# Mutating an antibody Fv against ribonuclease VapC

Target, ribonuclease VapC: MVIDTSSLICILLGEPEAEQYAQRLAESEINVMSAVTWLETLLVITARRGDVGRESLAELLDLVGIVIVPVDAELAQIAYRAWLTYGKGRHPAGLNFGDCFSYALAKHRHEPLLFKGNDFSQTDILMTS

Starting Fv, numbered sequentially along each chain: VH: QVQLQESGPGLVKPSETLSLTCTVSGFFSNNDPWHWVRQAPGKGLEWLGVIFLPGITKYNTPFTSRLTISVDTSKNQFSLKLSSVTAADTAVYYCARSRDLAFDHWGQGTLVTVSS VL: EIVLTQSPDFQSVTPKEKVTITCRASQSVGTNLHWYQQKPDQSPKLLIKHASTLVSGIPSRFSGSGSGTDFTLTINSLEAEDAATYYCQQQVNRRSTFGQGTKLEIK

Folding the sequences together gives this model.
């Protein structure tokens, strides 16, 4: 299962859906995210919670077994094609820079994406419940 | 400033359930992992398990069938239940918090003796 | 499971001398290895995190080094209050383990 920033931020900030997302992560045997998605999550949680947020993210990644996948030129090209099709200002899905890498990793691996919000639901991405 | 304190019965009969509560004063967060660690008399430290948010628990392999860790955020407490105890479960039980994968705060510890 | 093996199990030491304790991991833990001090009838106390980072409030005579599988805790100029049992700990692959401990006594 590929993990988007929105899922982790939901959990780390204790949003109403946090328990549902945490349970989905704990049930999944294989969880991955791109290095770009990891950086985005670090920036967001650090801006909101400081070092405490960064430390909580490290614990969460370890406890649920999220593997960070490197970004190479192939994945970047998939992300660029995703932006051409679904990008902000080009499509109602409105994918931003970070979204394109979550999309790209899920497409490249043929795996579902775990996310929160409406952006990816307007794409062809395979979704989780 | 975070402080942790274990509470529960000091004596438990064999085959019964050991039940402990850790009360957290000061900062309590669902975003912090809360652990149980024990130490048999004259022995080293043994990690039992962790809870991180209500949906994420991990238990040390020998304890997966007997151990339950739970949290009550309304009381700033997390709890240990260890079923079917024997004399081998006699130990000092510590609750602890981890940050950045290290245990930065520990409770004072409570001795639990398993005896007839 | 990652097994941590400490050496020595026990050491009798003279004040003001340098003391070295080792911890060897059965698999690489990178720099995710932490050191604790435990005095009799007390809770463990974190000294060093991530192999070499001294925790705030810990005396500078304590230091740590290593990466991968081989790690060292050093006490430069031992003091009487340093008589304790020392543990290494790691948390990699969703599971925490401790070394067996090293007991230091003052001569």
């Amino acid at each position: 299962m590929v993990i988007d920033t929105s899922s982790l931020i939901c959990i780390l900030l204790g949003e109403p859906e946090a328990e549902q997302y945490a349970q989905r992560l704990a049930e999944s045997e294989i969880n991955v995210m791109s290095a770009v998605t990891w950086l985005e999550t670090l920036l967001v949680i650090t801006a909101r919670r400081g070092d405490v947020g960064r430390e909580s993210l490290a614990e969460l990644l370890d406890l649920v077994g999220i593997v960070i996948v490197p970004v190479d030129a192939e994945l970047a090209q998939i992300a660029y094609r995703a932006w051409l099709t679904y990008g902000k200002g080009r499509h109602p899905a409105g994918l931003n820079f970070g979204d394109c890498f979550s999309y790209a990793l899920a497409k490249h691996r043929h795996e579902p994406l775990l996310f929160k919000g409406n952006d990816f639901s307007q794409t062809d991405i395979l979704m989780t419940s | 400033q975070v402080q942790l304190q274990e509470s529960g019965p000091g004596l438990v009969k064999p085959s019964e359930t050991l039940s402990l509560t850790c009360t957290v004063s000061g900062f309590f967060s669902n975003n912090d992992p809360w652990h149980w660690v024990r130490q048999a008399p004259g022995k080293g430290l043994e990690w039992l398990g962790v809870i991180f948010l209500p949906g994420i628990t991990k238990y040390n392999t020998p304890f997966t069938s007997r151990l339950t860790i739970s949290v009550d955020t309304s009381k700033n407490q997390f709890s240990l239940k260890l079923s079917s105890v024997t004399a081998a479960d006699t130990a000092v039980y510590y609750c602890a918090r981890s940050r950045d994968l290290a245990f930065d705060h520990w409770g004072q510890g409570t001795l639990v003796t398993v005896s007839s | 499971e990652i097994v941590l093996t400490q050496s020595p199990d026990f050491q009798s030491v003279t004040p003001k001398e340098k003391v070295t304790i080792t911890c060897r991991a059965s698999q690489s833990v990178g720099t995710n290895l932490h050191w604790y001090q435990q005095k009799p009838d007390q809770s463990p106390k974190l000294l060093i995190k991530h192999a070499s980072t001294l925790v705030s409030g810990i005396p500078s005579r304590f230091s740590g080094s290593g990466s991968g599988t081989d790690f060292t805790l050093t006490i430069n100029s031992l003091e009487a209050e340093d008589a304790a049992t020392y543990y290494c700990q790691q948390q990699v692959n969703r599971r925490s383990t401790f070394g067996q401990g090293t007991k230091l006594e003052i001569k």

All structures and outcomes here were predicted by computer, and none was tested in the lab.

1. If I had to sum up heavy-chain N31G and R99F plus light-chain R94K, it would be "far worse" for predicted binding. In the starting design, heavy-chain Asn31 hydrogen-bonded with target Leu12 and Ser56, heavy-chain Arg99 formed a salt bridge with target Glu55, and light-chain Arg94 lay against target Leu63. The mutant could not be placed reliably on the target, and no single mutation could be blamed. The start remained the running best.

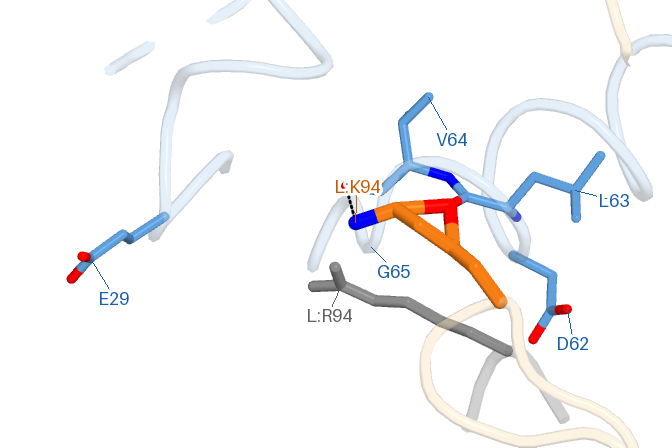
Light-chain R94K near target Asp62 and Leu63, with the old side chain gray, the new one orange and target residues blue. Each close-up shows one of several predicted models, with close polar atoms joined by dashes; the description keeps to bonds found in a majority of the models.

2. As a variant of the running best, heavy-chain F52I with G55Y was a far weaker predicted binder. Heavy-chain Phe52 had covered target Leu60 and Leu63, while heavy-chain Gly55 grazed target Ala26. No dependable model of the new complex emerged. A bulky tyrosine may not have suited the loop where glycine sat, but it was never tried alone.

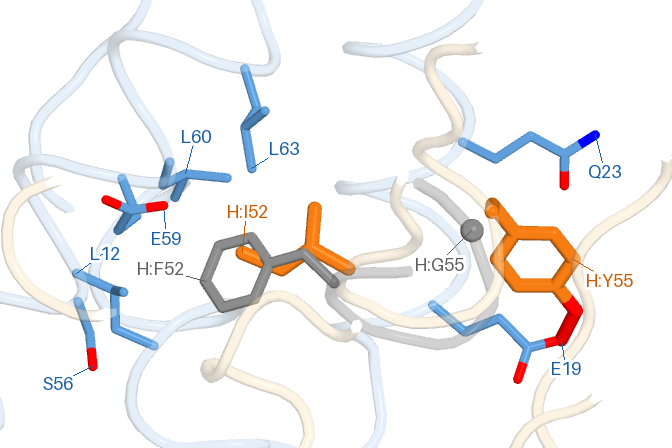
Heavy-chain F52I and G55Y, with target Gln23, Leu60 and Leu63.

3. When light-chain R94G was introduced, the computed verdict was a large improvement. The arginine had rested on target Leu63, whereas glycine hydrogen-bonded to target Asp62 through its backbone. Its flexibility probably let CDR-L3 settle against the end of that helix. Heavy-chain Lys58 also gained a hydrogen bond to the backbone of target Leu63. This design became the running best.

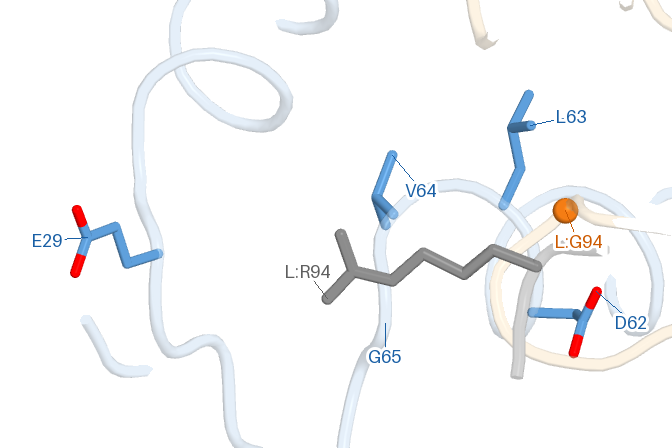
Light-chain R94G, with target Asp62, Leu63 and Gly65.

4. With heavy-chain S98N and D100K applied, predicted binding was reduced. Heavy-chain Ser98 had hydrogen-bonded to target Glu59, which asparagine hardly reached. Replacing heavy-chain Asp100 removed an acid from beside target Glu55, but also the packing there, and the lysine's backbone bonded to target Glu59. Any relief from charge repulsion was apparently outweighed.

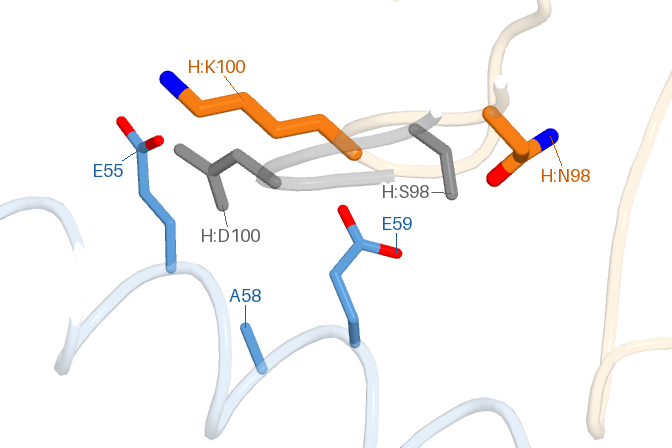
Heavy-chain S98N and D100K, with target Glu55, Ala58 and Glu59.

5. In a word, the prediction for heavy-chain P54Y, I56L and A102Y was "better". Heavy-chain Tyr54 spread across target Ala18 and Glu19, where proline had met only the latter. Heavy-chain Leu56 traded target Ala22 and Leu63 for Ala26, and heavy-chain position 102 stayed at the fringe of the interface. Broader coverage of the target helix carrying Ala18 may have helped, though the credit could not be divided. All three mutations entered the running best.

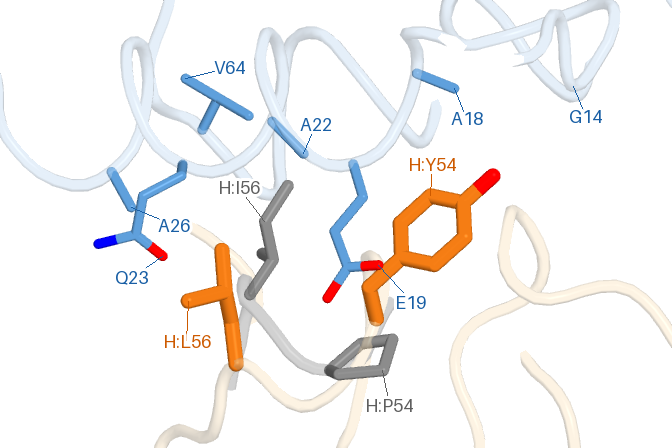
Heavy-chain P54Y and I56L, with target Ala18, Glu19, Ala22 and Ala26.

6. The design with heavy-chain P33N, L56K and D100N was modelled as a weaker binder than the running best. The first two mutations kept their target partners, but put polar groups beside nonpolar Leu63 and Ala26. Heavy-chain Asn100 lacked the salt bridge to target Arg54 that aspartate made in the running best. Either effect could have outweighed a new salt bridge between light-chain Lys49 and target Glu55.

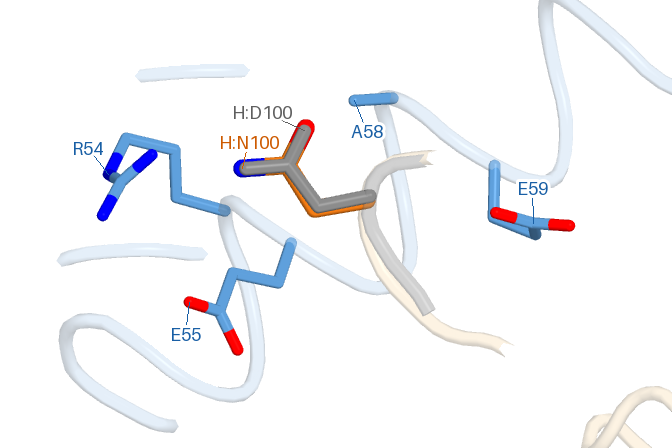
Heavy-chain D100N, with target Arg54, Glu55 and Glu59.

7. For heavy-chain F52Y and L56V, the verdict on predicted binding was essentially no change. Heavy-chain Tyr52 still leaned on target Leu63 and added a hydrogen bond to its backbone, while heavy-chain Val56 reached target Ala26 as leucine had. The new bond may only have repaid the cost of displacing water. Neither mutation was kept.

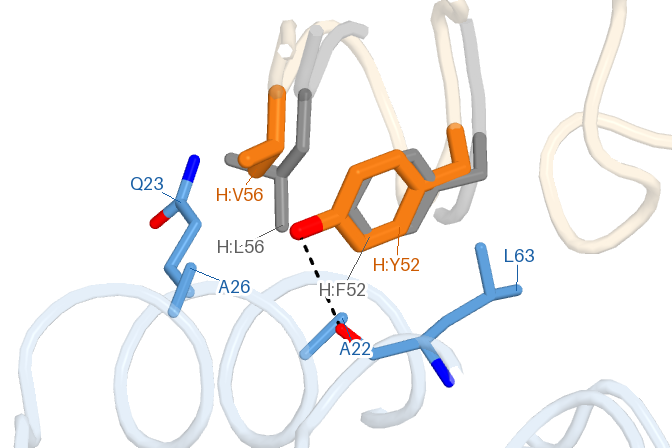
Heavy-chain F52Y and L56V, with target Ala26 and Leu63.

8. With heavy-chain L101D and light-chain N93F in place, binding was expected to fall sharply. Heavy-chain Leu101 had packed against target Asp62 and bonded to target Glu59 through its backbone. Aspartate instead set a negative charge next to target Asp62, a likely source of repulsion. Light-chain Phe93 contacted target Asp62 and Gly65, but gave up the asparagine's backbone hydrogen bond to the former.

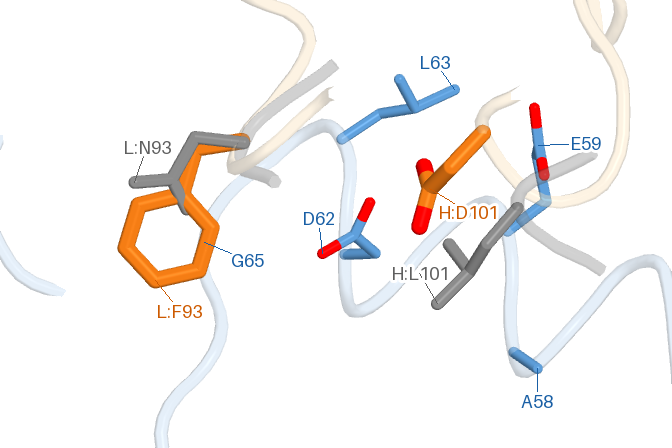
Heavy-chain L101D and light-chain N93F, with target Glu59, Asp62 and Gly65.

9. My word for the computed effect of heavy-chain P33A, L53F and L56I would be "neutral". Heavy-chain Ala33 preserved the proline's contacts with target Glu59 and Leu63. Heavy-chain Phe53 kept target Leu60 and exchanged target Ala22 for Leu63, while heavy-chain Ile56 picked up that alanine. Nonpolar packing seemed mostly to have been redistributed, and the running best stood.

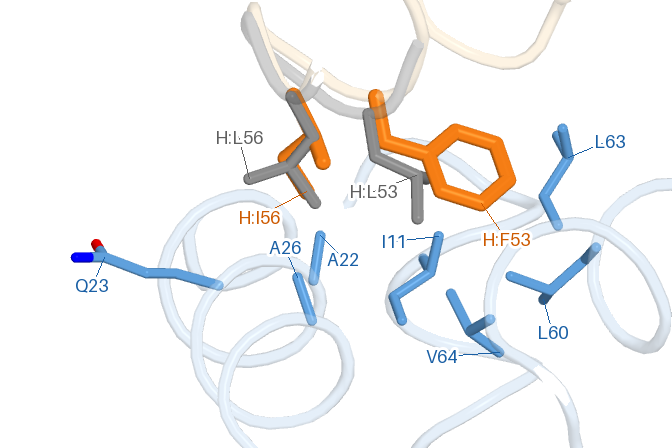
Heavy-chain L53F and L56I, with target Ala22, Ala26, Leu60 and Leu63.

10. As a variant of the running best, heavy-chain P33I, D100G and Y102V gave a weaker predicted binder. Heavy-chain Ile33 kept the same partners, and heavy-chain Val102 lost only a glancing contact. Heavy-chain Gly100, however, surrendered both the salt bridge to target Arg54 and the packing against target Glu55. That made the missing aspartate a plausible cause, though it was not isolated.

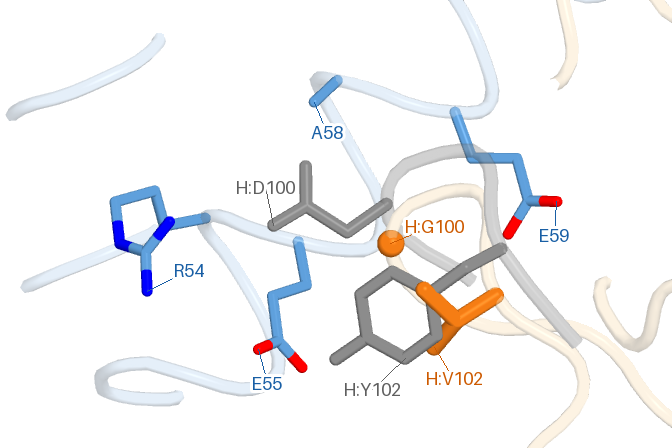
Heavy-chain D100G and Y102V, with target Arg54, Glu55 and Glu59.

11. When heavy-chain F52A and light-chain R95L were introduced, the modelled verdict was no real change. Heavy-chain Ala52 still touched target Leu63, suggesting that the phenylalanine ring was dispensable. Light-chain position 95 made no lasting contact with the target as either arginine or leucine. The pair was not carried forward.

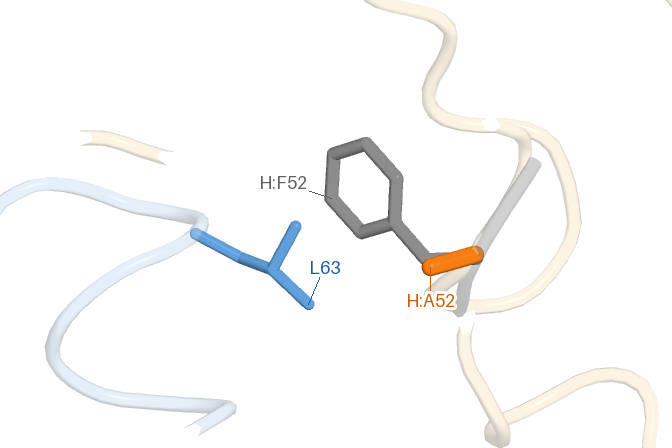
Heavy-chain F52A, with target Leu63.

12. With heavy-chain F52Y and K58V and light-chain Q91Y applied, predicted binding was greatly reduced. Heavy-chain Val58 lost the lysine's hydrogen bond to the backbone of target Leu63. Light-chain Tyr91 lay against that leucine, abandoning the glutamine's bonds to target Glu59 and Asp62. Heavy-chain Tyr52 did bond to target Glu59, but the antibody shifted on the target. Since design 7 had tolerated F52Y, the lost polar contacts seemed the likelier cause.

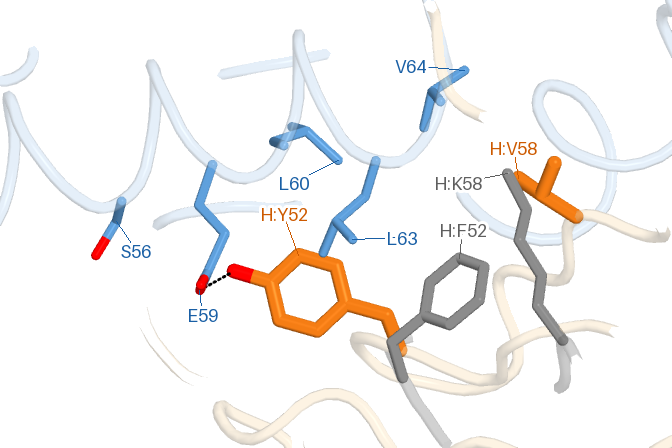
Heavy-chain F52Y and K58V, with target Glu59, Leu60, Leu63 and Val64.

13. Summed up in a word, heavy-chain F52A with L53F was predicted to be "better". Heavy-chain Ala52 largely withdrew from target Leu63, while heavy-chain Phe53 covered target Glu59, Leu60 and Leu63, where leucine had met Ala22 and Leu60. Heavy-chain Leu56 also gained target Ala22 and Leu63. Each mutation had appeared in a neutral design, so they may have cooperated, with the small residue making room for the neighboring ring. This became the running best.

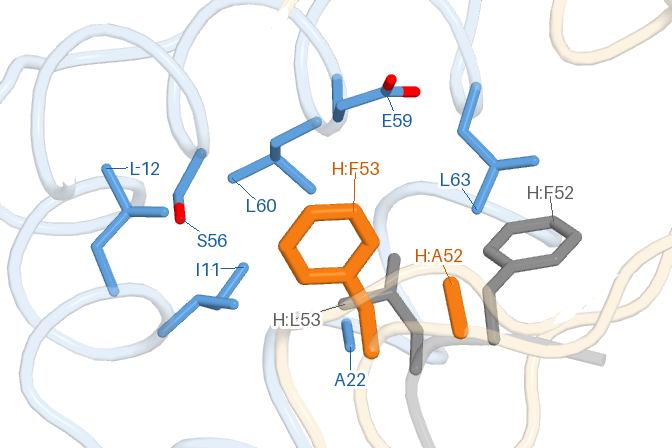
Heavy-chain F52A and L53F, with target Ala22, Glu59, Leu60 and Leu63.

14. Heavy-chain Y54F was computed to be about as effective a binder as the running best. Phenylalanine kept the contacts with target Ala18 and Glu19, suggesting that the hydroxyl mattered little. It also reached target Ile11 and Gly14, and the contacts did not explain why this brought no gain. Tyrosine stayed.

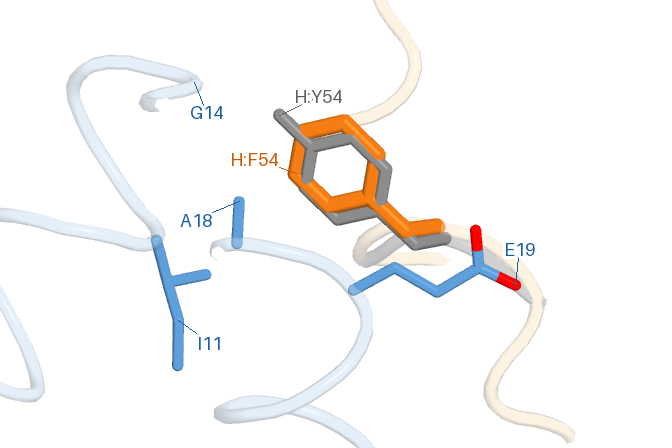
Heavy-chain Y54F, with target Ile11, Gly14, Ala18 and Glu19.

15. For heavy-chain A52P and F53Y with light-chain N93L, the predicted verdict was impairment. Heavy-chain Pro52 made firmer contact with target Leu63, and light-chain Leu93 retained backbone bonding to target Asp62. Heavy-chain Tyr53, though, lost the phenylalanine's hold on target Glu59, Leu60 and Leu63. Its hydroxyl may have been hard to bury among leucines, or the proline may have reshaped the loop.

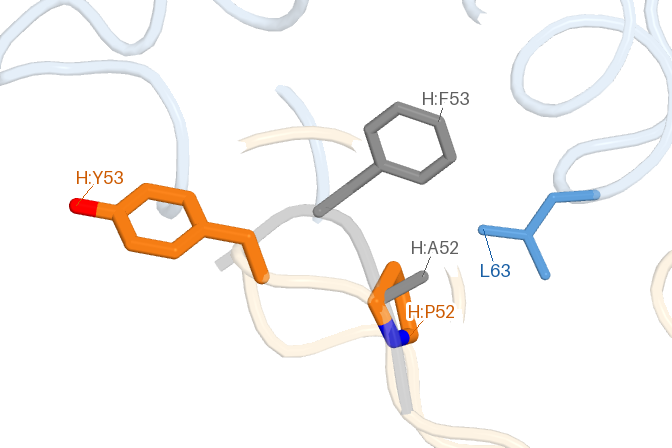
Heavy-chain A52P and F53Y near target Leu63, with the old binder laid onto the new pose.

16. With heavy-chain N31V and R99M and light-chain Q91K applied, predicted binding was roughly maintained. Heavy-chain Val31 lost the asparagine's hydrogen bond and packing with target Leu12. Heavy-chain Met99 kept the arginine's contacts and added target Val52 and Ser56, while light-chain Lys91 replaced hydrogen bonds to target Glu59 and Asp62 with salt bridges. Gains and losses may have cancelled, and the running best was unchanged.

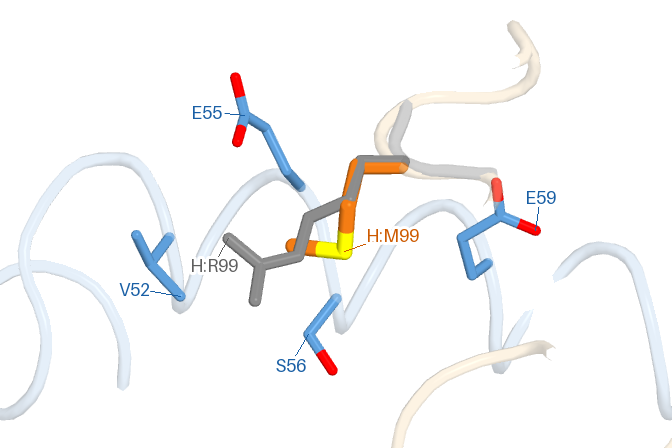
Heavy-chain R99M, with target Val52, Glu55, Ser56 and Glu59.

Design 13 was the best overall, with far better predicted binding than the start. It carried light-chain R94G and heavy-chain F52A, L53F, P54Y, I56L and A102Y.

Its sequence: VH: QVQLQESGPGLVKPSETLSLTCTVSGFFSNNDPWHWVRQAPGKGLEWLGVIAFYGLTKYNTPFTSRLTISVDTSKNQFSLKLSSVTAADTAVYYCARSRDLYFDHWGQGTLVTVSS VL: EIVLTQSPDFQSVTPKEKVTITCRASQSVGTNLHWYQQKPDQSPKLLIKHASTLVSGIPSRFSGSGSGTDFTLTINSLEAEDAATYYCQQQVNGRSTFGQGTKLEIK

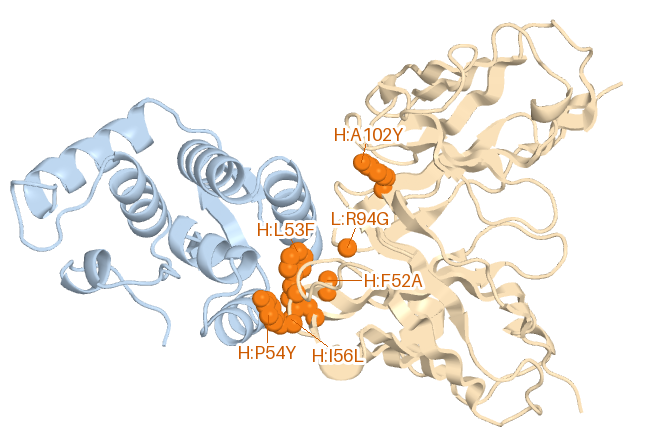
The final complex, with the target pale blue, the binder pale orange and side chains that differ from the start as orange spheres.

The predictions favored a binder that met both the leucines and the acids of the target's central contact helix. For target Leu60 and Leu63, they preferred phenylalanine at heavy-chain position 53 paired with alanine at 52. An aromatic ring at heavy-chain 54 and an aliphatic side chain at 56 suited the neighboring target helix, from Ala18 to Ala26.

Target Glu59 and Asp62 called for hydrogen-bond donors, supplied by heavy-chain Ser98, light-chain Gln91 and the backbones of both CDR3 loops. Glycine at light-chain 94 gave the only improvement traced to a single mutation. Heavy-chain Asp100, facing target Arg54, and heavy-chain Lys58, bonding to the backbone of target Leu63, also looked worth keeping.

The warnings all came from combined mutations and were therefore less certain. The predictions disfavored designs that placed an acid at heavy-chain 101, replaced heavy-chain Gly55 with a bulky ring, removed heavy-chain Asp100, or gave up the polar contacts of heavy-chain 58 and light-chain 91 together.